# Mutational analysis of a minibinder against a PadR family transcriptional regulator

The target was a PadR family transcriptional regulator from Stappiaceae.

Target sequence: MKDGVASSDSIQVQLKKGALELCVLAMLSRKESYAYEISSALAEAVGIGESTIYPLMRRMQKEGLVKSRLVESSNGPSRKYYTLTHAGRQRLEQQTRDWRAFMTSVNHILGDSR

Starting binder sequence: SLFTEEGRKKLARQIYQIFGKYGKPEEGKAHAKKVADGTATKADLEKITKMLKIMADDDDPDEQEAADLVEKAAKAA

A model of the two together, with the target as the first chain:
Amino acid sequence: MKDGVASSDSIQVQLKKGALELCVLAMLSRKESYAYEISSALAEAVGIGESTIYPLMRRMQKEGLVKSRLVESSNGPSRKYYTLTHAGRQRLEQQTRDWRAFMTSVNHILGDSR
Amino acid sequence: SLFTEEGRKKLARQIYQIFGKYGKPEEGKAHAKKVADGTATKADLEKITKMLKIMADDDDPDEQEAADLVEKAAKAA
């Protein structure tokens, strides 16, 4: 990212990146996926691209939150699929609670009645 | 060598396998054909390099080698 320019787009990107691990964890909790499926879904939903998703997947695997397996194909190259580990599911539960508590606090400060 | 037919075919196979592994089999097939045939432009090779550096596992020496070779080819093109 180029330094020296602050904008609403830059702030919006920072907010999206803060939730990105949570989004990946949530997706994998519903079914195993390979990285392109995750990258495509997140690009469509929140505008986060593959240059962010692939390094994130590697980091999450190194942290033990996801594991991978190589699925062979007789008609083409093998594919690397990811699934959540037990630690990944625990992280998802904790991050979901933290995210929801944070959003409740932010909404309160913004003046939402409740 | 990347300038020999054998070298281009070997690198093309690596590109095909890596792109497929990370969920881009059609893109990888198209790139591999251009590399094997010797018809990949400098712009093609730069695009392949960028994508390999994004996808390739830091701890996989074969994937890192493929990315380095394509980058060298892009600089030479």

All structures and binding effects here were computed, and experiments might show otherwise.

## 1. Phenylalanine 19 to tyrosine

Phe19, in the binder's first helix, made no stable contact with the target. The tyrosine mutant was predicted to be an equivalent binder, and the starting design was retained. Tyr19 made no stable contact either, suggesting that its added hydroxyl found no partner on the target.

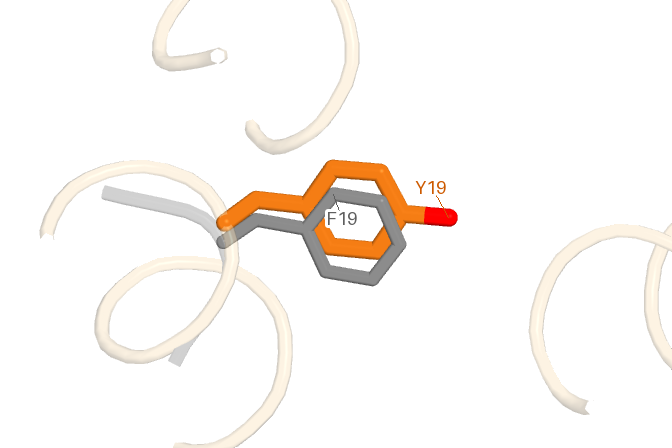
Phenylalanine 19 to tyrosine, with the old side chain in gray and the new in orange; target residues, blue in the close-ups, are here too distant to appear. Dashes in these pictures mark polar contacts in a single prediction; the text counts only contacts that most of the models share.

## 2. Isoleucine 54 to tyrosine

Binder Ile54, in helix 3, rested against target Ser51 and Tyr54, with a backbone hydrogen bond to target Arg58. With tyrosine, the modelled interface became neither stronger nor weaker, and the mutation was not kept. The new residue preserved those contacts, reached target Pro55 and hydrogen-bonded to target Glu50. These additions did not explain the unchanged result.

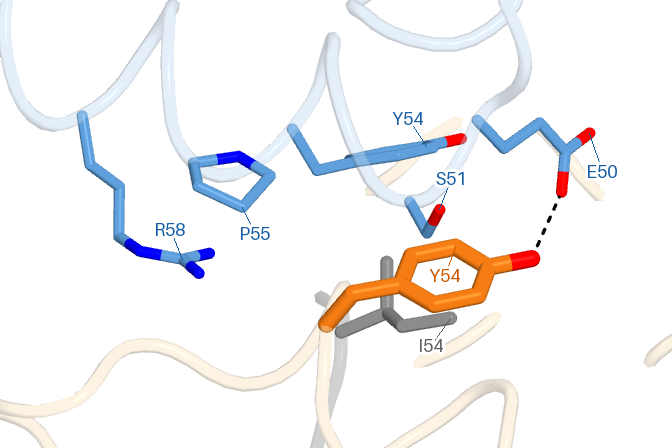
Isoleucine 54 to tyrosine, with target Glu50, Ser51, Tyr54, Pro55 and Arg58.

## 3. Lysine 53 to phenylalanine

Binder Lys53, in helix 3, only grazed target Arg58. Predicted binding with phenylalanine was severely impaired. The mutant could not be placed reliably on the target, a loss that so slight an original contact did not account for.

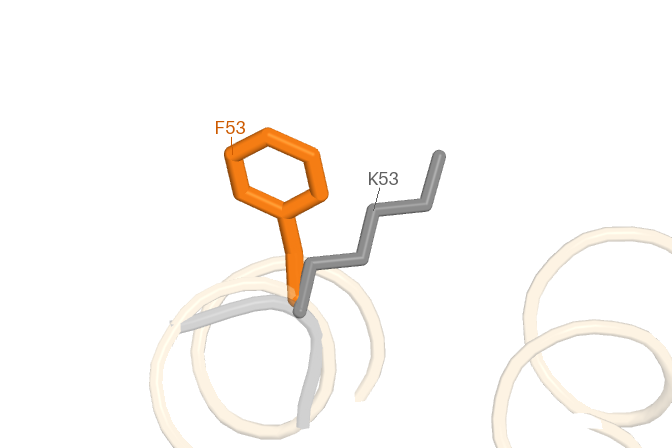
Lysine 53 to phenylalanine, superimposed on the earlier design's pose, with no target residue near enough to draw.

## 4. Glycine 23 to leucine

Gly23, in the loop after the binder's first helix, lightly brushed target Tyr34 and Tyr36. In predicted affinity, the leucine mutant was probably indistinguishable from the best design so far, which stood. Binder Leu23 and Gly20 formed backbone hydrogen bonds to target Tyr34, and binder Tyr22 hydrogen-bonded to target Lys80. Losses may have offset these gains: binder Lys24 and Asp59 gave up their salt bridges, and binder Lys21 no longer lay against target Lys80.

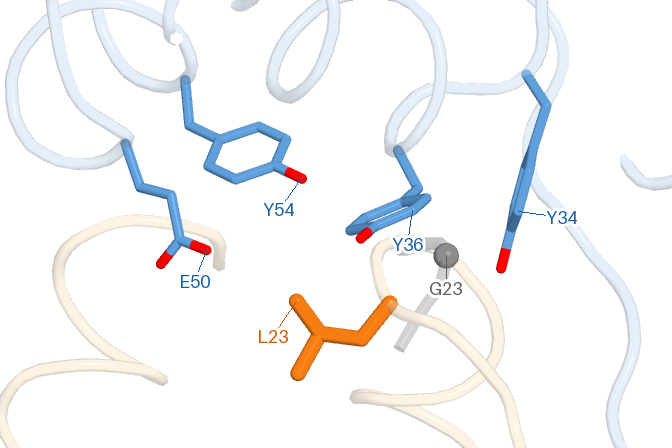
Glycine 23 to leucine, with target Tyr34, Tyr36, Glu50 and Tyr54.

## 5. Methionine 55 to isoleucine

Binder Met55, in helix 3, packed against target Tyr54 and made a backbone hydrogen bond to target Arg58. Isoleucine appeared beneficial to predicted binding, and this mutant became the best design so far. Its contacts were the same and did not explain the gain. Possibly the shorter, branched side chain lost less freedom than a flexible methionine on settling against the aromatic ring.

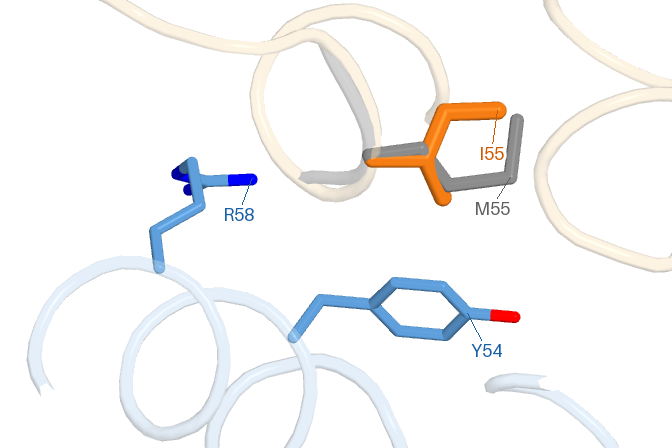
Methionine 55 to isoleucine, with target Tyr54 and Arg58.

## 6. Glycine 20 to leucine

In the design now carrying Ile55, binder Gly20 in helix 1 made a backbone hydrogen bond to target Tyr34. Leucine brought a large predicted regression from the best design so far. No dependable binding mode emerged. Glycine probably allowed a close approach of the backbone that a bulky side chain would disturb.

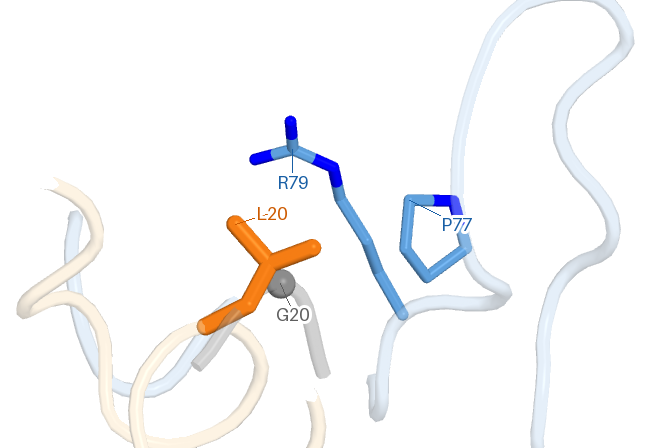
Glycine 20 to leucine, with target Pro77 and Arg79.

## 7. Tyrosine 16 to asparagine, lysine 21 to glutamine, aspartate 58 to asparagine and aspartate 59 to glutamine

In binder helix 1, Tyr16 lay against target Pro77, while Lys21 contacted target Leu70 and Lys80 and paired its backbone with target Ser78 and Lys80. Binder loop residues Asp58 and Asp59 formed salt bridges with target Lys62. The mutant was predicted to be a greatly impaired binder, with no well-defined position on the target. Removing an aromatic contact and complementary charges together may have been responsible, but individual effects could not be separated.

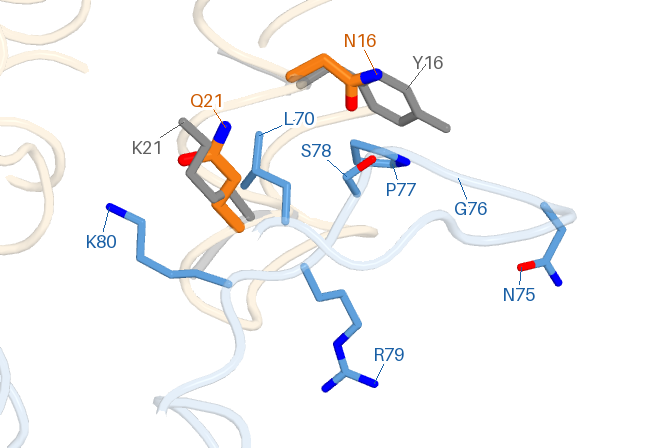
Lysine 21 to glutamine and tyrosine 16 to asparagine, with target Leu70 and Asn75 through Lys80.

## 8. Lysine 21 to tyrosine, isoleucine 54 to alanine, aspartate 57 to serine and aspartate 59 to glutamate

Binder Lys21 engaged target Leu70, Ser78 and Lys80, and binder Ile54 covered target Ser51 and Tyr54. In the binder loop, Asp57 touched target Arg58 and paired with target Lys80, while Asp59 paired with target Lys62. Under these mutations, the computed interface became far weaker, and its geometry was uncertain. Alanine offers little nonpolar surface and serine cannot form a salt bridge, so either could have contributed, as could the other mutations.

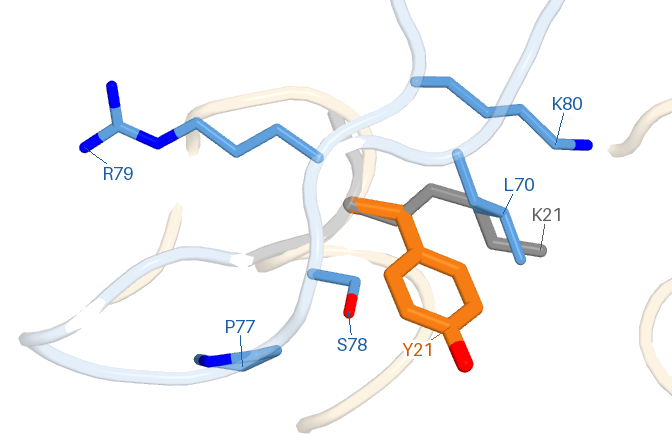
Lysine 21 to tyrosine, with target Leu70 and Pro77 through Lys80.

## 9. Aspartate 58 to arginine

Binder Asp58, in the loop after helix 3, formed a salt bridge with target Lys62. Binding with arginine was predicted to be impaired. The new side chain lost that pairing and only skimmed target Arg58. A positive charge probably suited this basic patch poorly.

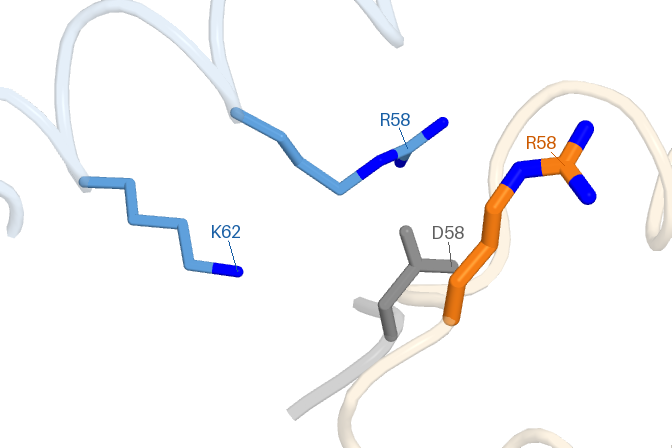
Aspartate 58 to arginine, with target Arg58 and Lys62.

## 10. Glutamine 17 to tryptophan

Binder Gln17, in helix 1, leaned on target Pro77. The tryptophan mutant was expected to bind more loosely than the best design so far. Its indole contacted target Ser78 instead, suggesting that the larger group could not take glutamine's place beside the proline.

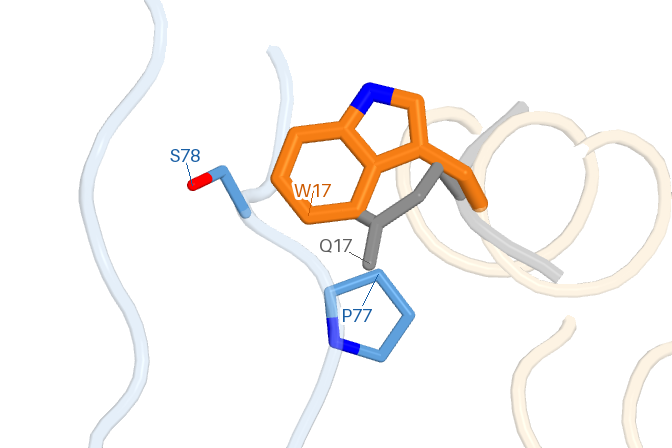
Glutamine 17 to tryptophan, with target Pro77 and Ser78.

## 11. Alanine 56 to serine

Binder Ala56, just beyond helix 3, made a backbone hydrogen bond to target Arg58. Serine appeared inconsequential for modelled binding and was not adopted. Ser56 kept the bond, although binder Ile55 lost its own to the same arginine. A position acting through its backbone could plausibly accept either small side chain.

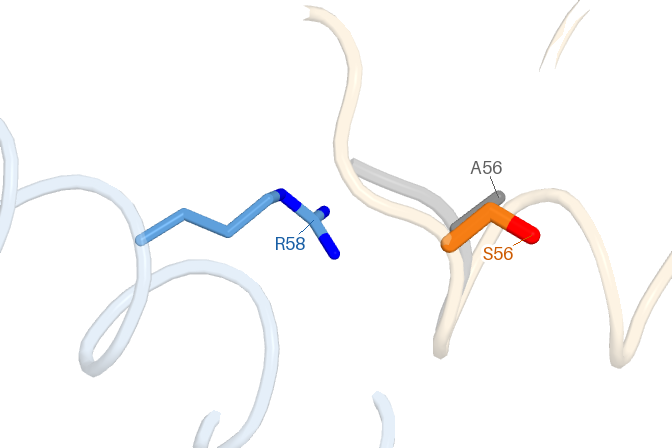
Alanine 56 to serine, with target Arg58.

## 12. Glycine 20 to isoleucine

Binder Gly20, with its backbone hydrogen bond to target Tyr34, was replaced by a β-branched residue. Predicted binding fell far below that of the best design so far. As with leucine, no reliable complex was obtained, supporting the inference that this position had little room for bulk.

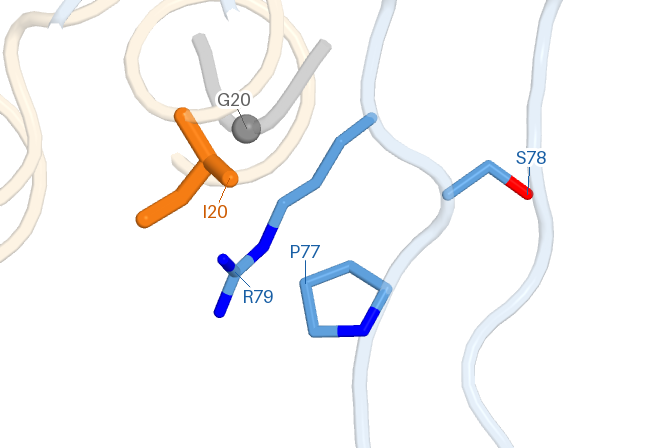
Glycine 20 to isoleucine, with target Pro77, Ser78 and Arg79.

## 13. Tyrosine 16 to isoleucine, lysine 21 to phenylalanine, lysine 24 to arginine and aspartate 59 to glutamate

Binder Tyr16 contacted target Pro77, and binder Lys21 met target Leu70, Ser78 and Lys80. Binder loop residues Lys24 and Asp59 formed salt bridges with target Glu50 and Lys62, respectively. The prediction was a much poorer binder, whose orientation remained unresolved. The loop mutations conserved charge, making the helix 1 changes plausible causes, although none was tested alone.

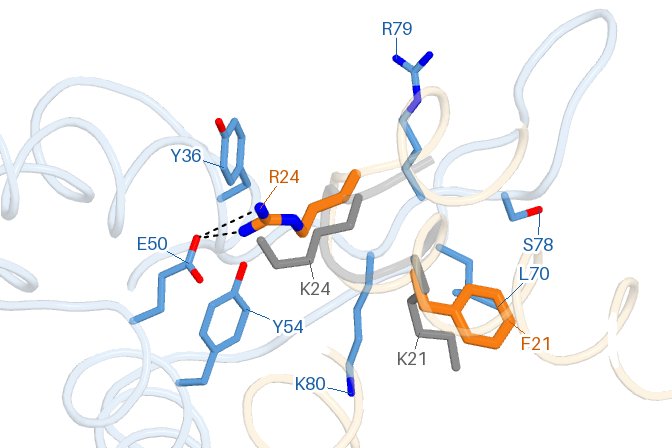
Lysine 21 to phenylalanine and lysine 24 to arginine, with target Tyr36, Glu50, Tyr54, Leu70 and Ser78 through Lys80.

## 14. Aspartate 57 to tryptophan

Binder loop residue Asp57 lay against target Arg58 and formed a salt bridge with target Lys80. With tryptophan, the modelled interface became weaker. Trp57 still touched the arginine but could not replace the ion pair. Binder Asp59 also lost its salt bridge and binder Ile55 its backbone bond to the target. Together these losses probably outweighed new packing between binder Lys24 and target Tyr36.

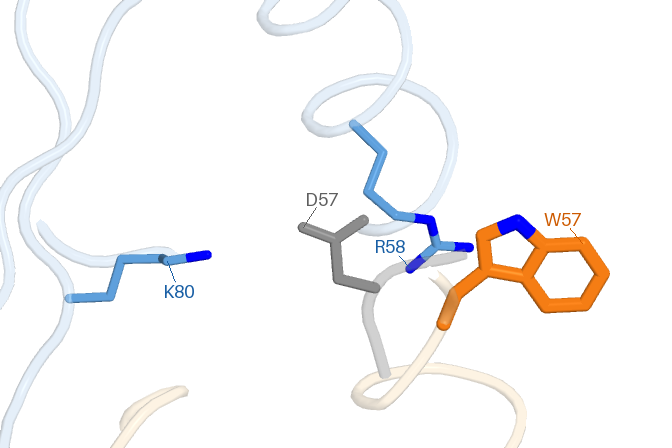
Aspartate 57 to tryptophan, with target Arg58 and Lys80.

## 15. Lysine 24 to serine

Binder Lys24, in the loop after helix 1, formed a salt bridge with target Glu50. Predicted binding with serine was improved, and Ser24 joined Ile55 in the best design so far. The serine rested against target Tyr36, whose backbone now hydrogen-bonded to that of binder Tyr22, and binder Asp58 paired with target Arg58. Packing was lost between binder Lys21 and target Lys80 and between binder Tyr22 and target Tyr54, as was binder Ile55's backbone bond to target Arg58. The smaller residue may have permitted a backbone pairing worth more than the flexible lysine's salt bridge.

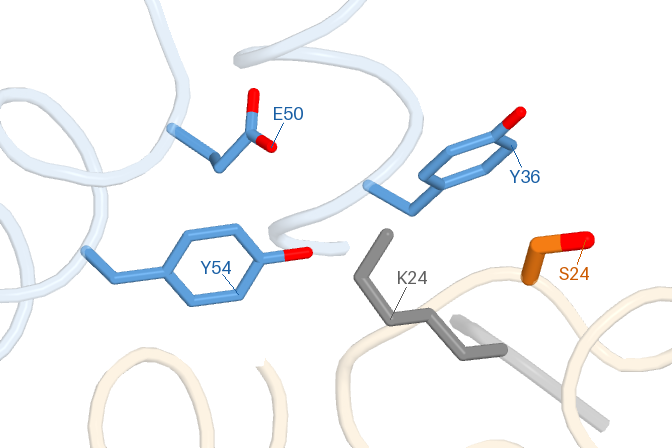
Lysine 24 to serine, with target Tyr36, Glu50 and Tyr54.

## 16. Glycine 20 to methionine, proline 25 to glutamine, isoleucine 54 to valine and isoleucine 55 to leucine

Binder Gly20 and Pro25, the latter in helix 2, made glancing contact around target Pro77 and Arg79. Binder Ile54 packed against target Glu50, Ser51 and Tyr54, the last shared with binder Ile55. The mutant was expected to bind far more loosely than the best design so far.

Met20 touched target Pro77, and both it and Gln25 engaged target Arg79. Val54 and Leu55 kept their packing partners, but the backbone bond to target Arg58 passed from position 54 to 55. Binder Ala56 and Asp58 lost their bonds to that arginine, and binder Lys21 its pairing with target Ser78. Crowding at binder position 20 would fit the earlier single mutants, but was not isolated here.

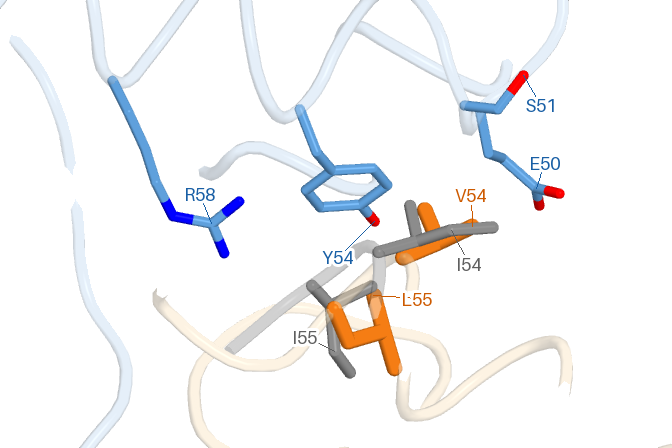
Isoleucine 54 to valine and isoleucine 55 to leucine, with target Glu50, Ser51, Tyr54 and Arg58.

## 17. Tyrosine 22 to aspartate, aspartate 57 to glutamate, aspartate 58 to asparagine and aspartate 59 to threonine

Binder Tyr22, ending helix 1, lay against target Lys80 and made backbone hydrogen bonds to target Tyr36 and Tyr54. Binder Asp57 grazed target Arg58, while binder Asp58 and Asp59 paired with target Arg58 and Lys62, respectively. The combination appeared highly detrimental to computed binding.

Asp22 kept the backbone bonds but not the packing. Glu57 formed a salt bridge with target Lys80, whereas Asn58 and Thr59 made no lasting contact. Binder Lys21 lost its pairing with target Ser78 and pressed against the like-charged target Lys80. Lost ring packing and poorer charge matching may both have mattered.

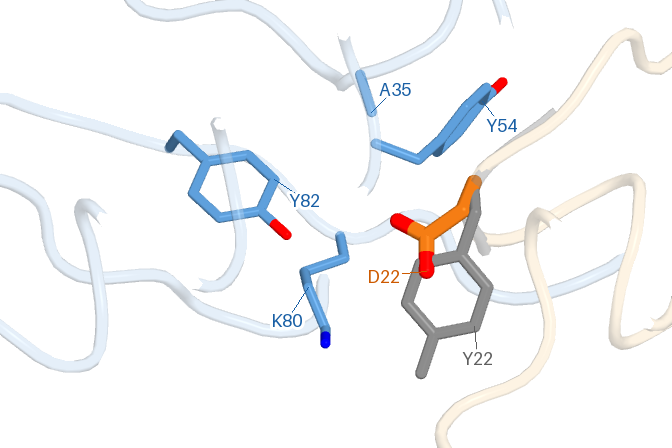
Tyrosine 22 to aspartate, with target Ala35, Tyr54, Lys80 and Tyr82.

## 18. Tyrosine 16 to methionine, isoleucine 54 to methionine, alanine 56 to aspartate and aspartate 58 to glutamate

Binder Tyr16 covered target Pro77, and binder Ile54 covered target Glu50, Ser51 and Tyr54. Target Arg58 was held by the backbones of binder Ile54 and Ala56 and the side chain of binder Asp58. This mutant was a large predicted regression from the best design so far.

Met16 scarcely reached the proline, and Met54, like Asp56, made only the backbone bond. Glu58 paired with target Lys62 in place of binder Asp59. Binder Met51 shifted from target Glu50 to target Tyr54, and binder Ile55 regained its bond to target Arg58. Reduced packing by both new methionines was a possible cause.

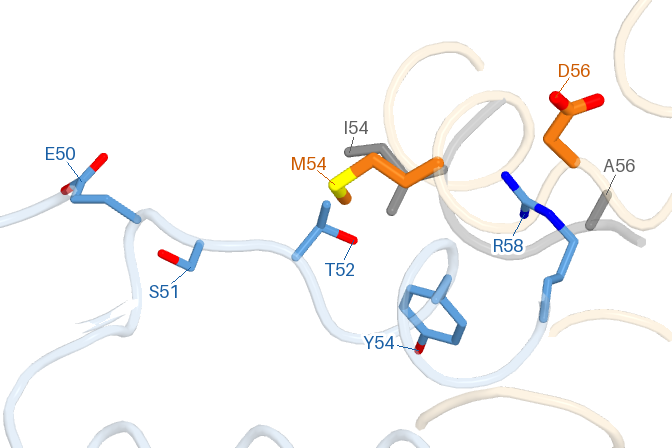
Isoleucine 54 to methionine and alanine 56 to aspartate, with target Glu50, Ser51, Thr52, Tyr54 and Arg58.

## 19. Threonine 4 to serine, tyrosine 16 to tryptophan, proline 25 to aspartate and aspartate 58 to proline

Binder loop residue Thr4 had no stable target contact. Binder Tyr16 rested on target Pro77, binder Pro25 brushed target Pro77 and Arg79, and binder Asp58 paired with target Arg58. The mutant was predicted to be an improved binder, and all four mutations were kept.

Trp16 spanned target Gly76 and Pro77, and Asp25 formed a salt bridge with target Arg79. Pro58 packed against target Arg58 in place of the ion pair, while Ser4 remained uninvolved. The broader ring and new charge pair were likely contributors, although no mutation could be credited individually.

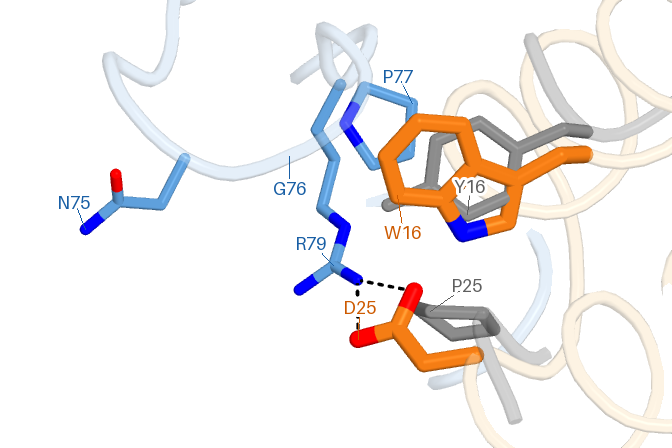
Tyrosine 16 to tryptophan and proline 25 to aspartate, with target Asn75, Gly76, Pro77 and Arg79.

## Resulting design and target preferences

Mutant 19 was the best design overall and was predicted to bind far better than the start, with a confidently modelled interface. It carried Ser4, Trp16, Ser24, Asp25, Ile55 and Pro58.

Final binder sequence: SLFSEEGRKKLARQIWQIFGKYGSDEEGKAHAKKVADGTATKADLEKITKMLKIIADPDDPDEQEAADLVEKAAKAA

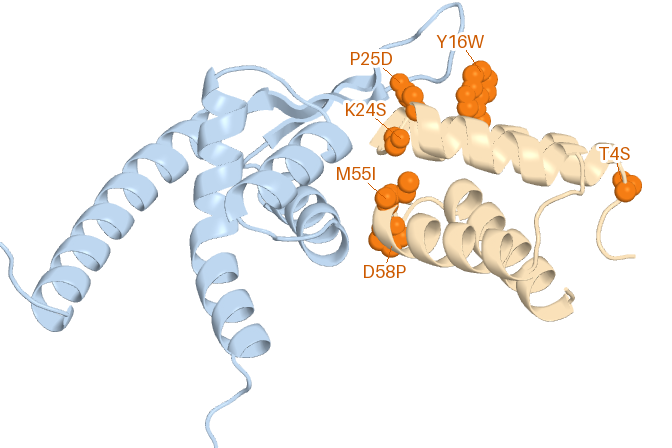
The final complex, with the target in pale blue, the binder in pale orange and side chains differing from the start as orange spheres.

Around binder helix 1, the predictions favored an aromatic residue at position 16 over target Gly76 and Pro77, glutamine over tryptophan at 17, and glycine at 20. Binder Lys21 and Tyr22 combined backbone pairing with packing around target Leu70 and Lys80. A small serine at binder position 24 suited target Tyr36, and an acid at 25 plausibly complemented target Arg79.

Around binder helix 3, they favored nonpolar Met51, Ile54 and Ile55 against target Glu50, Ser51 and Tyr54, with tyrosine tolerated at binder position 54. The following loop offered backbone hydrogen bonding to target Arg58 and retained acidic residues near a basic surface, although an acid at binder position 58 was dispensable.

The predictions disfavored bulk at binder position 20, phenylalanine at 53, tryptophan at 17 or 57, and arginine at 58. Every combination replacing binder Lys21, Tyr22 or Asp59 also fared far worse, although none of these residues was mutated alone.